The target is the bacterial toxin HigB-1, and the binder is a minibinder of 79 residues.

Target sequence: MILSFKDKRTEQIREGRATRMDAALQRKAQLKLRYIAVAIDVNDLRSPPGNRLEKLTGDRKGTYSIRVNQQYRSCFRWTPQGAKEVEFTDYH

Starting binder sequence: DLIVQLIVMNADHEVVEELDVTVKPDGTETFKLKDGEEHSLTLNAKEGTPRVTLDGKELKARAVPDGKNSYFVMFRLPQ

The two are predicted to dock like this:
């Protein structure tokens, strides 16, 4: 379950609303958000392996990310009730 | 009718199949996985949070709305 989003664009992607993104990228990003929404355990997100589930460190401690493509990831904080502060973002 | 988009996982947290099942509200529908196994799905969406019963059991699964008449469901096959 997604309990909150960090920004409006991520929420629009989850809802399938039109954005200015490339349509194929948005479709893949939406699919990744569906995985985050249905996961019961954060380890459910290790599959498919292309998700490249990663636990972040430093200022982002307590945050996880999964890969959308070579340039973008979706980041989120995991709690027993679900994901919070979900954000589709650029990754370097 | 409601469309349920199933994500089927194995015990190792690996997605093994994705399929759509069309169900009536509070209805039960059967579907077949690639291994030939038949299963039944019931979606109870009348009382707030949607609930999914697979093969007459409430499995460890989560259903989330994914549109007006569409749901996204993940469940894990037993070993």
């Amino acid at each position: 379950m997604i309990l909150s989003f960090k920004d409006k664009r991520t929420e629009q992607i989850r809802e399938g609303r039109a954005t200015r993104m490339d349509a194929a990228l948005q479709r893949k990003a939406q699919l990744k958000l569906r995985y985050i929404a249905v996961a019961i355990d954060v380890n459910d997100l290790r599959s498919p392996p292309g998700n490249r589930l990663e636990k972040l460190t430093g200022d982002r401690k307590g945050t996880y990310s999964i890969r959308v493509n070579q340039q973008y990831r979706s980041c989120f904080r995991w709690t027993p009730q679900g994901a919070k502060e979900v954000e589709f973002t650029d990754y370097h | 009718d409601l469309i349920v988009q199933l994500i089927v996982m194995n015990a190792d947290h690996e997605v093994v199949e994705e399929l759509d099942v069309t169900v009536k509200p509070d209805g039960t529908e059967t579907f077949k996985l690639k291994d030939g196994e038949e299963h039944s799905l019931t979606l109870n969406a009348k009382e707030g949070t949607p609930r999914v019963t697979l093969d007459g059991k409430e499995l460890k699964a989560r259903a989330v709305p994914d549109g007006k008449n569409s749901y996204f469901v993940m469940f894990r096959l037993p070993q």

All structures and binding effects described here are computed predictions, not measurements.

The first trial changes the binder's Met74 to Asn. The methionine sits on strand 7 and lies against the target's Tyr35, Val38 and Asp44. For this variant, predicted affinity falls relative to the starting design. No reliable bound arrangement emerges, so there are no new contacts to inspect. In this setting, a shorter, polar side chain may not make up for the lost nonpolar contact. The starting sequence remains the working design.

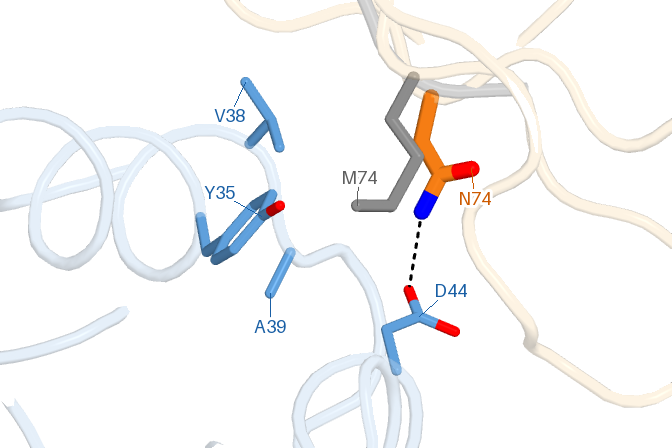
Met74 to Asn beside the target's Tyr35, Val38 and Asp44, with the old side chain in gray, the new one in orange and target residues in blue. Throughout, dashed lines are the polar contacts of just the one model drawn; only those that persist from model to model count as bonds in the text.

The next trial combines His13 to Val, Arg62 to Phe and Met74 to Lys. The loop residue His13 touches the target's Asn43 and hydrogen bonds to its Asp44, while Arg62, on strand 6, meets the target's Met1 and Val38. Together the mutations lower predicted affinity and leave the binder's placement uncertain. Valine cannot supply the histidine's side-chain hydrogen bond, and lysine brings a charge to a partly nonpolar patch, but either explanation is conjecture. The set is discarded.

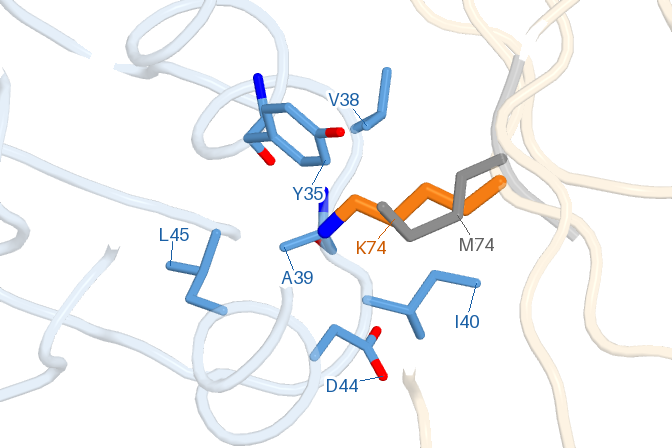
Met74 to Lys, superimposed on the earlier pose, with the target's Tyr35, Val38, Ile40 and Asp44.

Val64, on the binder's strand 6, rests against Ala37 and Val38 of a target helix. The binder is changed by Val64 to Ala, and what follows is weaker modelled binding, with no dependable pose. Removing two methyl groups probably loosens the fit against the helix, at least among the present neighbours. The working design is unchanged.

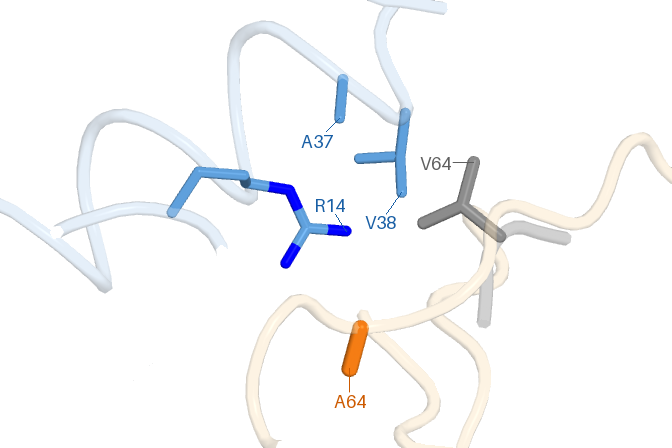
Val64 to Ala, overlaid on the earlier pose, near the target's Arg14, Ala37 and Val38.

Four mutations come next: Ile7 to Met, Met9 to Gly, Glu14 to Asp and Arg62 to Lys. On the binder's first strand, Ile7 contacts the target's Tyr35 and Met9 its Asp44. The loop residue Glu14 grazes the target's Ser47, and Arg62 lies against Met1 and Val38. This combination weakens predicted affinity and is dropped. The complex is too uncertain to interpret, although glycine is a reasonable suspect because it removes a side chain and tends to destabilize strands.

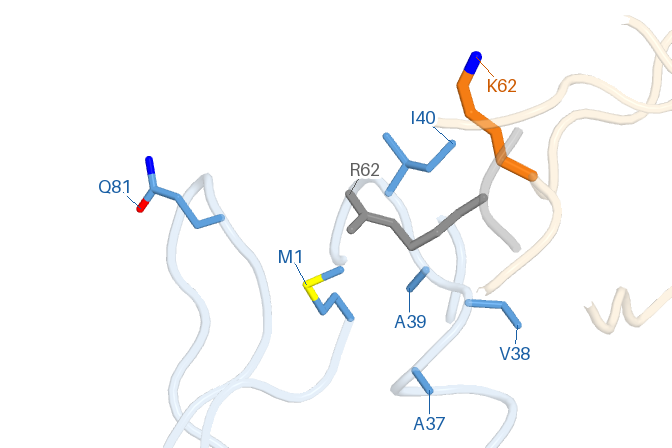
Arg62 to Lys with the target's Met1, Ala37, Val38 and Ile40.

The following trial changes only Ile7 to Tyr, at the binder's contact with the target's Tyr35. The model expects binding to fall, and it finds no convincing way to seat the variant. Two aromatic rings can stack well, but only with room and a suitable angle. Tyrosine may simply be too large here, and it is not kept.

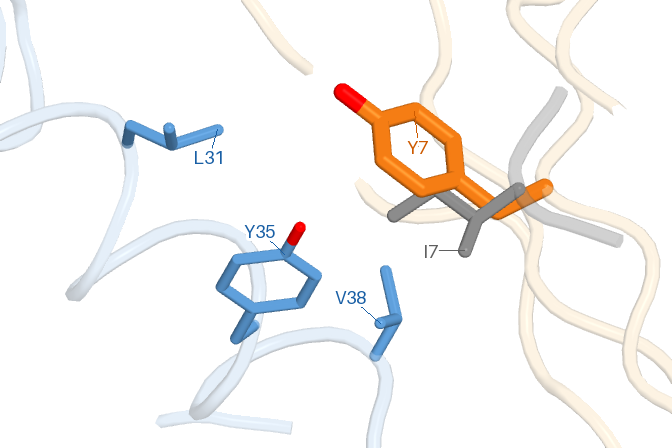
Ile7 to Tyr beside the target's Leu31, Tyr35 and Val38.

Ile7 to Met is then paired with Met9 to Asp, altering the residues that face the target's Tyr35 and Asp44. For this variant, computed affinity falls, and no trustworthy complex forms. An aspartate at position 9 would bring negative charge toward the target's Asp44, so repulsion is plausible, though the other mutation may contribute. Both are set aside.

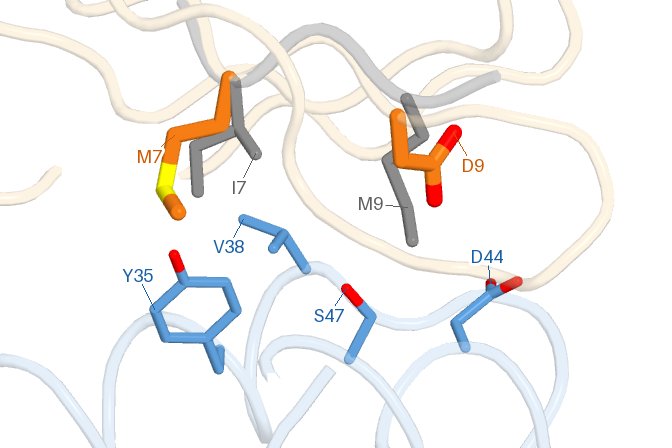
Ile7 to Met and Met9 to Asp, placed on the earlier pose, with the target's Tyr35, Val38, Asp44 and Ser47.

The next mutation, Leu6 to Ala, affects a residue on strand 1 that has no consistent contact with the target. It raises predicted affinity. The alanine makes no regular contact either, but the binder's Arg62 gains a hydrogen bond to the backbone of the target's Ala39. The effect therefore seems indirect, perhaps a small adjustment in how the binder's sheet sits. This variant becomes the working design.

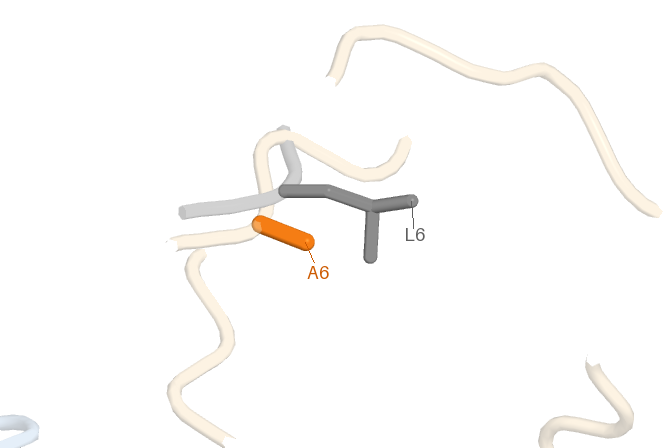
Leu6 to Ala, with no target residue near enough to be drawn.

His13 to Lys, Glu18 to Tyr, Pro65 to Tyr and Asp66 to Gln are tried together. In the working design, His13 touches the target's Asp41 and Asn43 and hydrogen bonds to Asp44, while Glu18 brushes Tyr35. The backbone of Pro65 hydrogen bonds to the target's Arg14, and Asp66 forms salt bridges with Arg14 and Arg34. What follows is a large impairment of modelled binding, with no settled pose. Disturbing polar contacts in two separate regions may be too much at once. None of the four is retained.

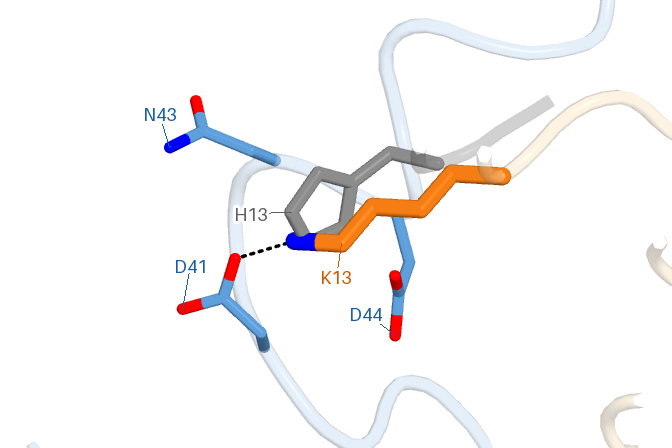
His13 to Lys near the target's Asp41, Asn43 and Asp44.

The next trial makes Ile7 to Leu, Pro65 to Arg and Met74 to Asn. Ile7 meets the target's Tyr35, Pro65 has its backbone bond to Arg14, and Met74 now lies across Val38, Ala39, Ile40 and Asp44. The combination improves predicted affinity and is carried forward.

Leu7 preserves the Tyr35 contact, Arg65 only skims Arg14, and the binder's Arg62 picks up contact with the target's Met1. Asn74 touches Val38 and Ile40 and hydrogen bonds to both Asp44 and the backbone of Val38. An amide suits such a site, where polar groups border a nonpolar patch. Yet the same mutation alone weakened predicted binding in the starting design, so its value apparently depends on Ala6, Leu7 or Arg65.

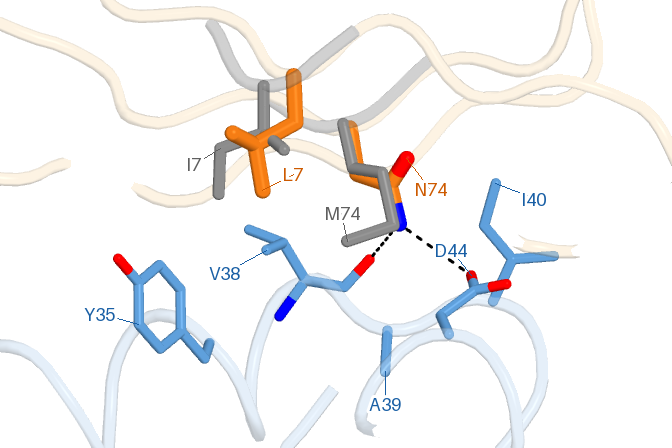
Met74 to Asn and Ile7 to Leu with the target's Tyr35, Val38, Ile40 and Asp44.

Val15 to Ile and Asp66 to Ala follow. The binder's Val15 sits in a loop against the target's Ser47, and Asp66 both touches Arg34 and pairs with its charge. The model expects binding to fall sharply and cannot place the binder with any assurance. Loss of the salt bridge with nothing to compensate is one possible cause. The working design stays as it is.

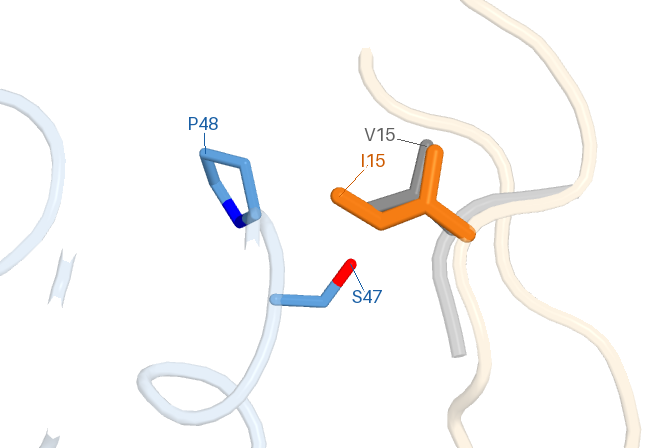
Val15 to Ile, superimposed on the earlier pose, beside the target's Ser47 and Pro48.

The next trial repeats Val15 to Ile and Asp66 to Ala, adding Val64 to Ala and Phe72 to Met. Val64 contacts the target's Ala37 and Val38, and Phe72, on strand 7, covers Arg34, Tyr35 and Val38 of the same helix. For this variant, predicted affinity rises, and all four mutations enter the working design.

Ile15 touches Ser47 and makes a backbone hydrogen bond to it. Ala64 reaches only Ala37, Ala66 stays against Arg34 without a salt bridge, and Met72 keeps all the phenylalanine's partners. The binder's Arg65 gains a backbone hydrogen bond to Arg14, while Asn74 loses touch with Ile40. Comparison with the previous trial shows that the added pair reverses the outcome, although Val64 to Ala was unfavorable alone in the starting design. A small residue beside a flexible methionine may let the sheet settle better against the helix.

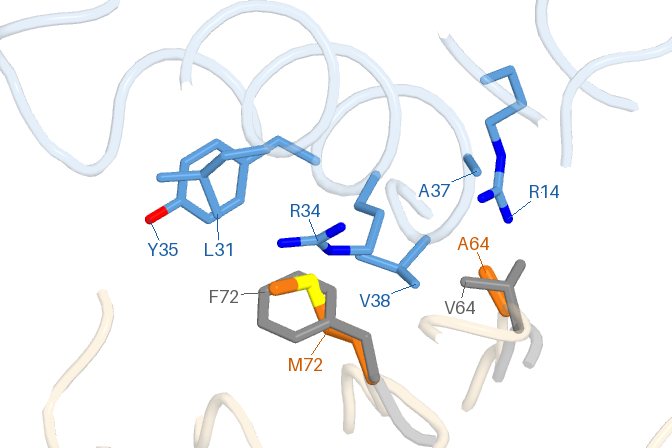
Phe72 to Met and Val64 to Ala with the target's Arg34, Tyr35, Ala37 and Val38.

Lys32 to Arg, Gly48 to Glu, Lys60 to Pro and Ser70 to Glu are introduced together. Of these binder residues, only Lys60, in a loop, has a steady partner, the target's Ile40. The mutations raise computed affinity and are adopted. Pro60 makes just glancing contact with Ile40, and the other three still have no lasting contact with the target. The interface contacts do not explain the gain.

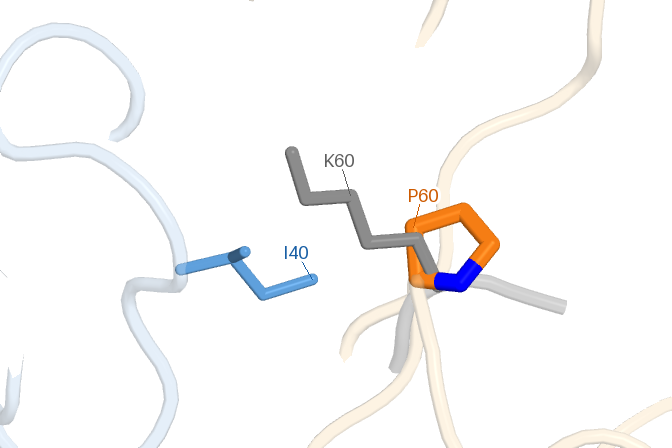
Lys60 to Pro next to the target's Ile40.

The binder is next changed by His13 to Tyr and Ala63 to Lys. His13 lies among the target's Asp41, Asn43 and Asp44, hydrogen bonding to the last, while Ala63 scarcely reaches Val38. Modelled binding is greatly impaired, and no credible pose remains. Tyrosine is longer than histidine and may not reproduce its hydrogen bond, though the lysine could also be responsible. Neither is kept.

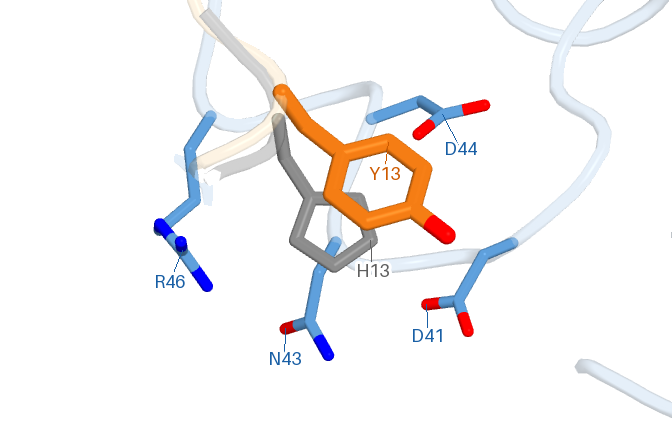
His13 to Tyr, overlaid on the earlier pose, with the target's Asp41, Asn43, Asp44 and Arg46.

Another pair is His39 to Phe and Pro60 to Leu. The binder's His39, on strand 4, has no regular target contact, and Pro60 sits at the edge of the target's Ile40. The pair improves predicted affinity and joins the working design. Leu60 now rests against Ile40, Phe39 makes no steady contact, and Arg62 gives up its contact with the target's Met1. The meeting of two branched hydrophobic side chains is the likeliest benefit, but an indirect effect of Phe39 cannot be excluded.

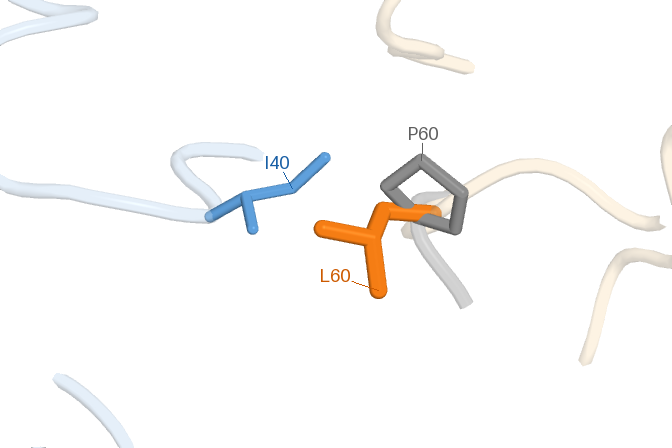
Pro60 to Leu next to the target's Ile40.

The following trial makes Met9 to Glu, Arg65 to Tyr and Ala66 to Lys. Met9 touches the target's Asp44, Arg65 bonds through its backbone to Arg14, and Ala66 touches Arg34. The model expects binding to fall steeply, and the set is rejected.

Glu9 places a negative charge close to Asp44, and Lys66 lies against the positively charged Arg34. Tyr65 retains the backbone bond. The binder's Arg76 gains contact with Ile40, but Leu7 loses Tyr35, and Ile15 loses both its contact and its bond with Ser47. Charge repulsion may be pushing this side of the binder away, consistent with the earlier result for aspartate at position 9.

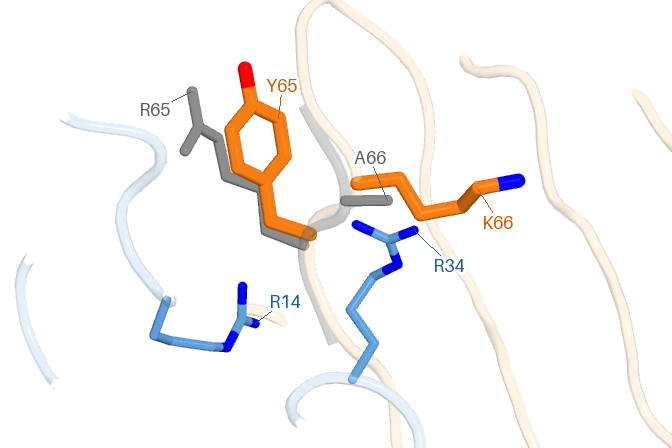
Arg65 to Tyr and Ala66 to Lys with the target's Arg14 and Arg34.

Next come Asn44 to Asp, Leu54 to Gln and Asn74 to Gln. The first two binder residues have no stable target contacts, whereas Asn74 hydrogen bonds to the target's Asp44 and Val38 backbone. For this variant, predicted affinity stays about level, so the working design is not replaced. Gln74 makes the same bonds and still touches Val38, the other two positions gain no partners, and Ala64 loses contact with Ala37. Position 74 appears to accept either length of amide.

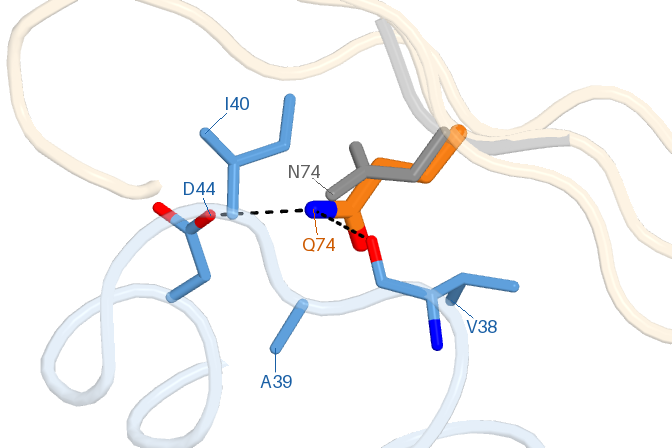
Asn74 to Gln with the target's Val38, Ala39, Ile40 and Asp44.

Met9 to Ile, His13 to Arg, Glu14 to Asn and Ala66 to Asp are then combined. The binder's Met9 and His13 both engage the target's Asp44, Glu14 lightly touches Ser47, and Ala66 adjoins Arg34. The mutations greatly lower predicted affinity and are not carried forward.

The new contacts look attractive. Arg13 forms salt bridges with Asp41 and Asp44, Asp66 restores the one with Arg34, and Ile9 and Asn14 keep their predecessors' partners. The binder's Arg62 gains Met1 and Arg76 gains Ile40, although Leu60 loses Ile40. These contacts do not account for so large a decline. One possibility is that the salt bridges fail to repay the cost of removing water from their charged groups.

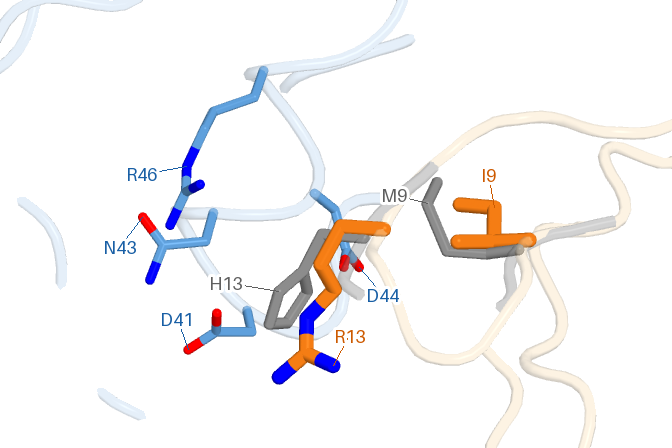
His13 to Arg and Met9 to Ile with the target's Asp41, Asn43 and Asp44.

A further trial makes Ile15 to Phe, Arg62 to Ala, Ala64 to Leu and Asn74 to Ser. Ile15 holds the target's Ser47, Arg62 lies along Val38 and Ile40, Ala64 touches Ala37, and Asn74 bonds to Val38 and Asp44. What follows is a severe loss of modelled binding, with no well-defined complex. The larger side chains may crowd the target while the smaller ones leave gaps, but their effects cannot be separated. The variant is discarded.

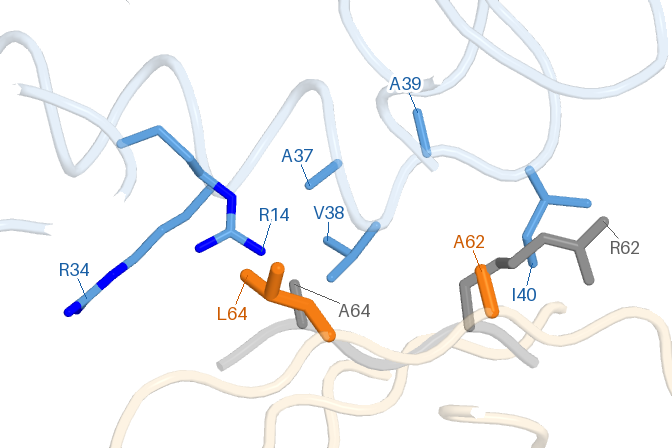
Ala64 to Leu and Arg62 to Ala with the target's Arg34, Ala37, Val38 and Ile40.

The best design overall is the one reached with His39 to Phe and Pro60 to Leu. It is predicted to bind far better than the starting design, with a confidently modelled interface.

Final binder sequence: DLIVQALVMNADHEIVEELDVTVKPDGTETFRLKDGEEFSLTLNAKEETPRVTLDGKELLARAARAGKNEYMVNFRLPQ

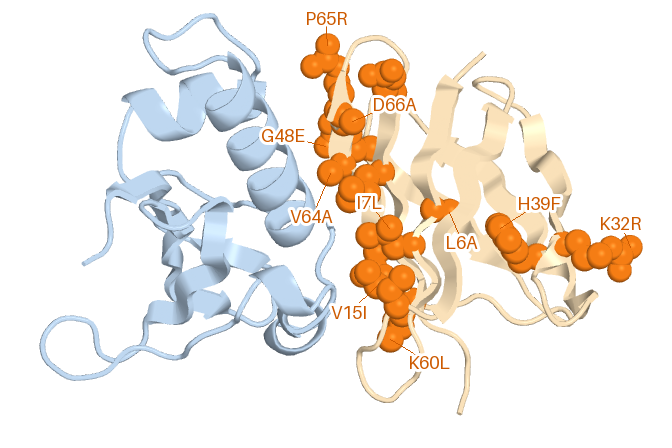
The whole final complex, with the target in pale blue, the binder in pale orange and the side chains that differ from the start as orange spheres.

Against HigB-1, the predictions favor a mostly nonpolar surface over the target's Arg34 to Ile40. The binder provides a medium aliphatic residue, Leu7, for Tyr35, a flexible Met72 across Arg34, Tyr35 and Val38, and Leu60 and Arg62 beside Ile40. Small alanines at 64 and 66 are favored in the company of Met72, and alanine at 6 helps from outside the interface.

The target's Asp44 is the polar focus. Here the predictions favor hydrogen bonds from His13 and an amide at 74, a salt bridge from Arg76, and uncharged contact from Met9. At the margins, the binder's backbone at 15 and 65 bonds to the target's Ser47 and Arg14.

The predictions argue against tyrosine at 7, acidic residues at 9, and replacing His13 or Arg62, although only the first was tested in isolation. They also give no reason to add salt bridges for their own sake. Above all, they favor judging side chains in combination, since mutations at 15, 64, 66 and 74 that lower predicted affinity in one setting belong to the best design in another.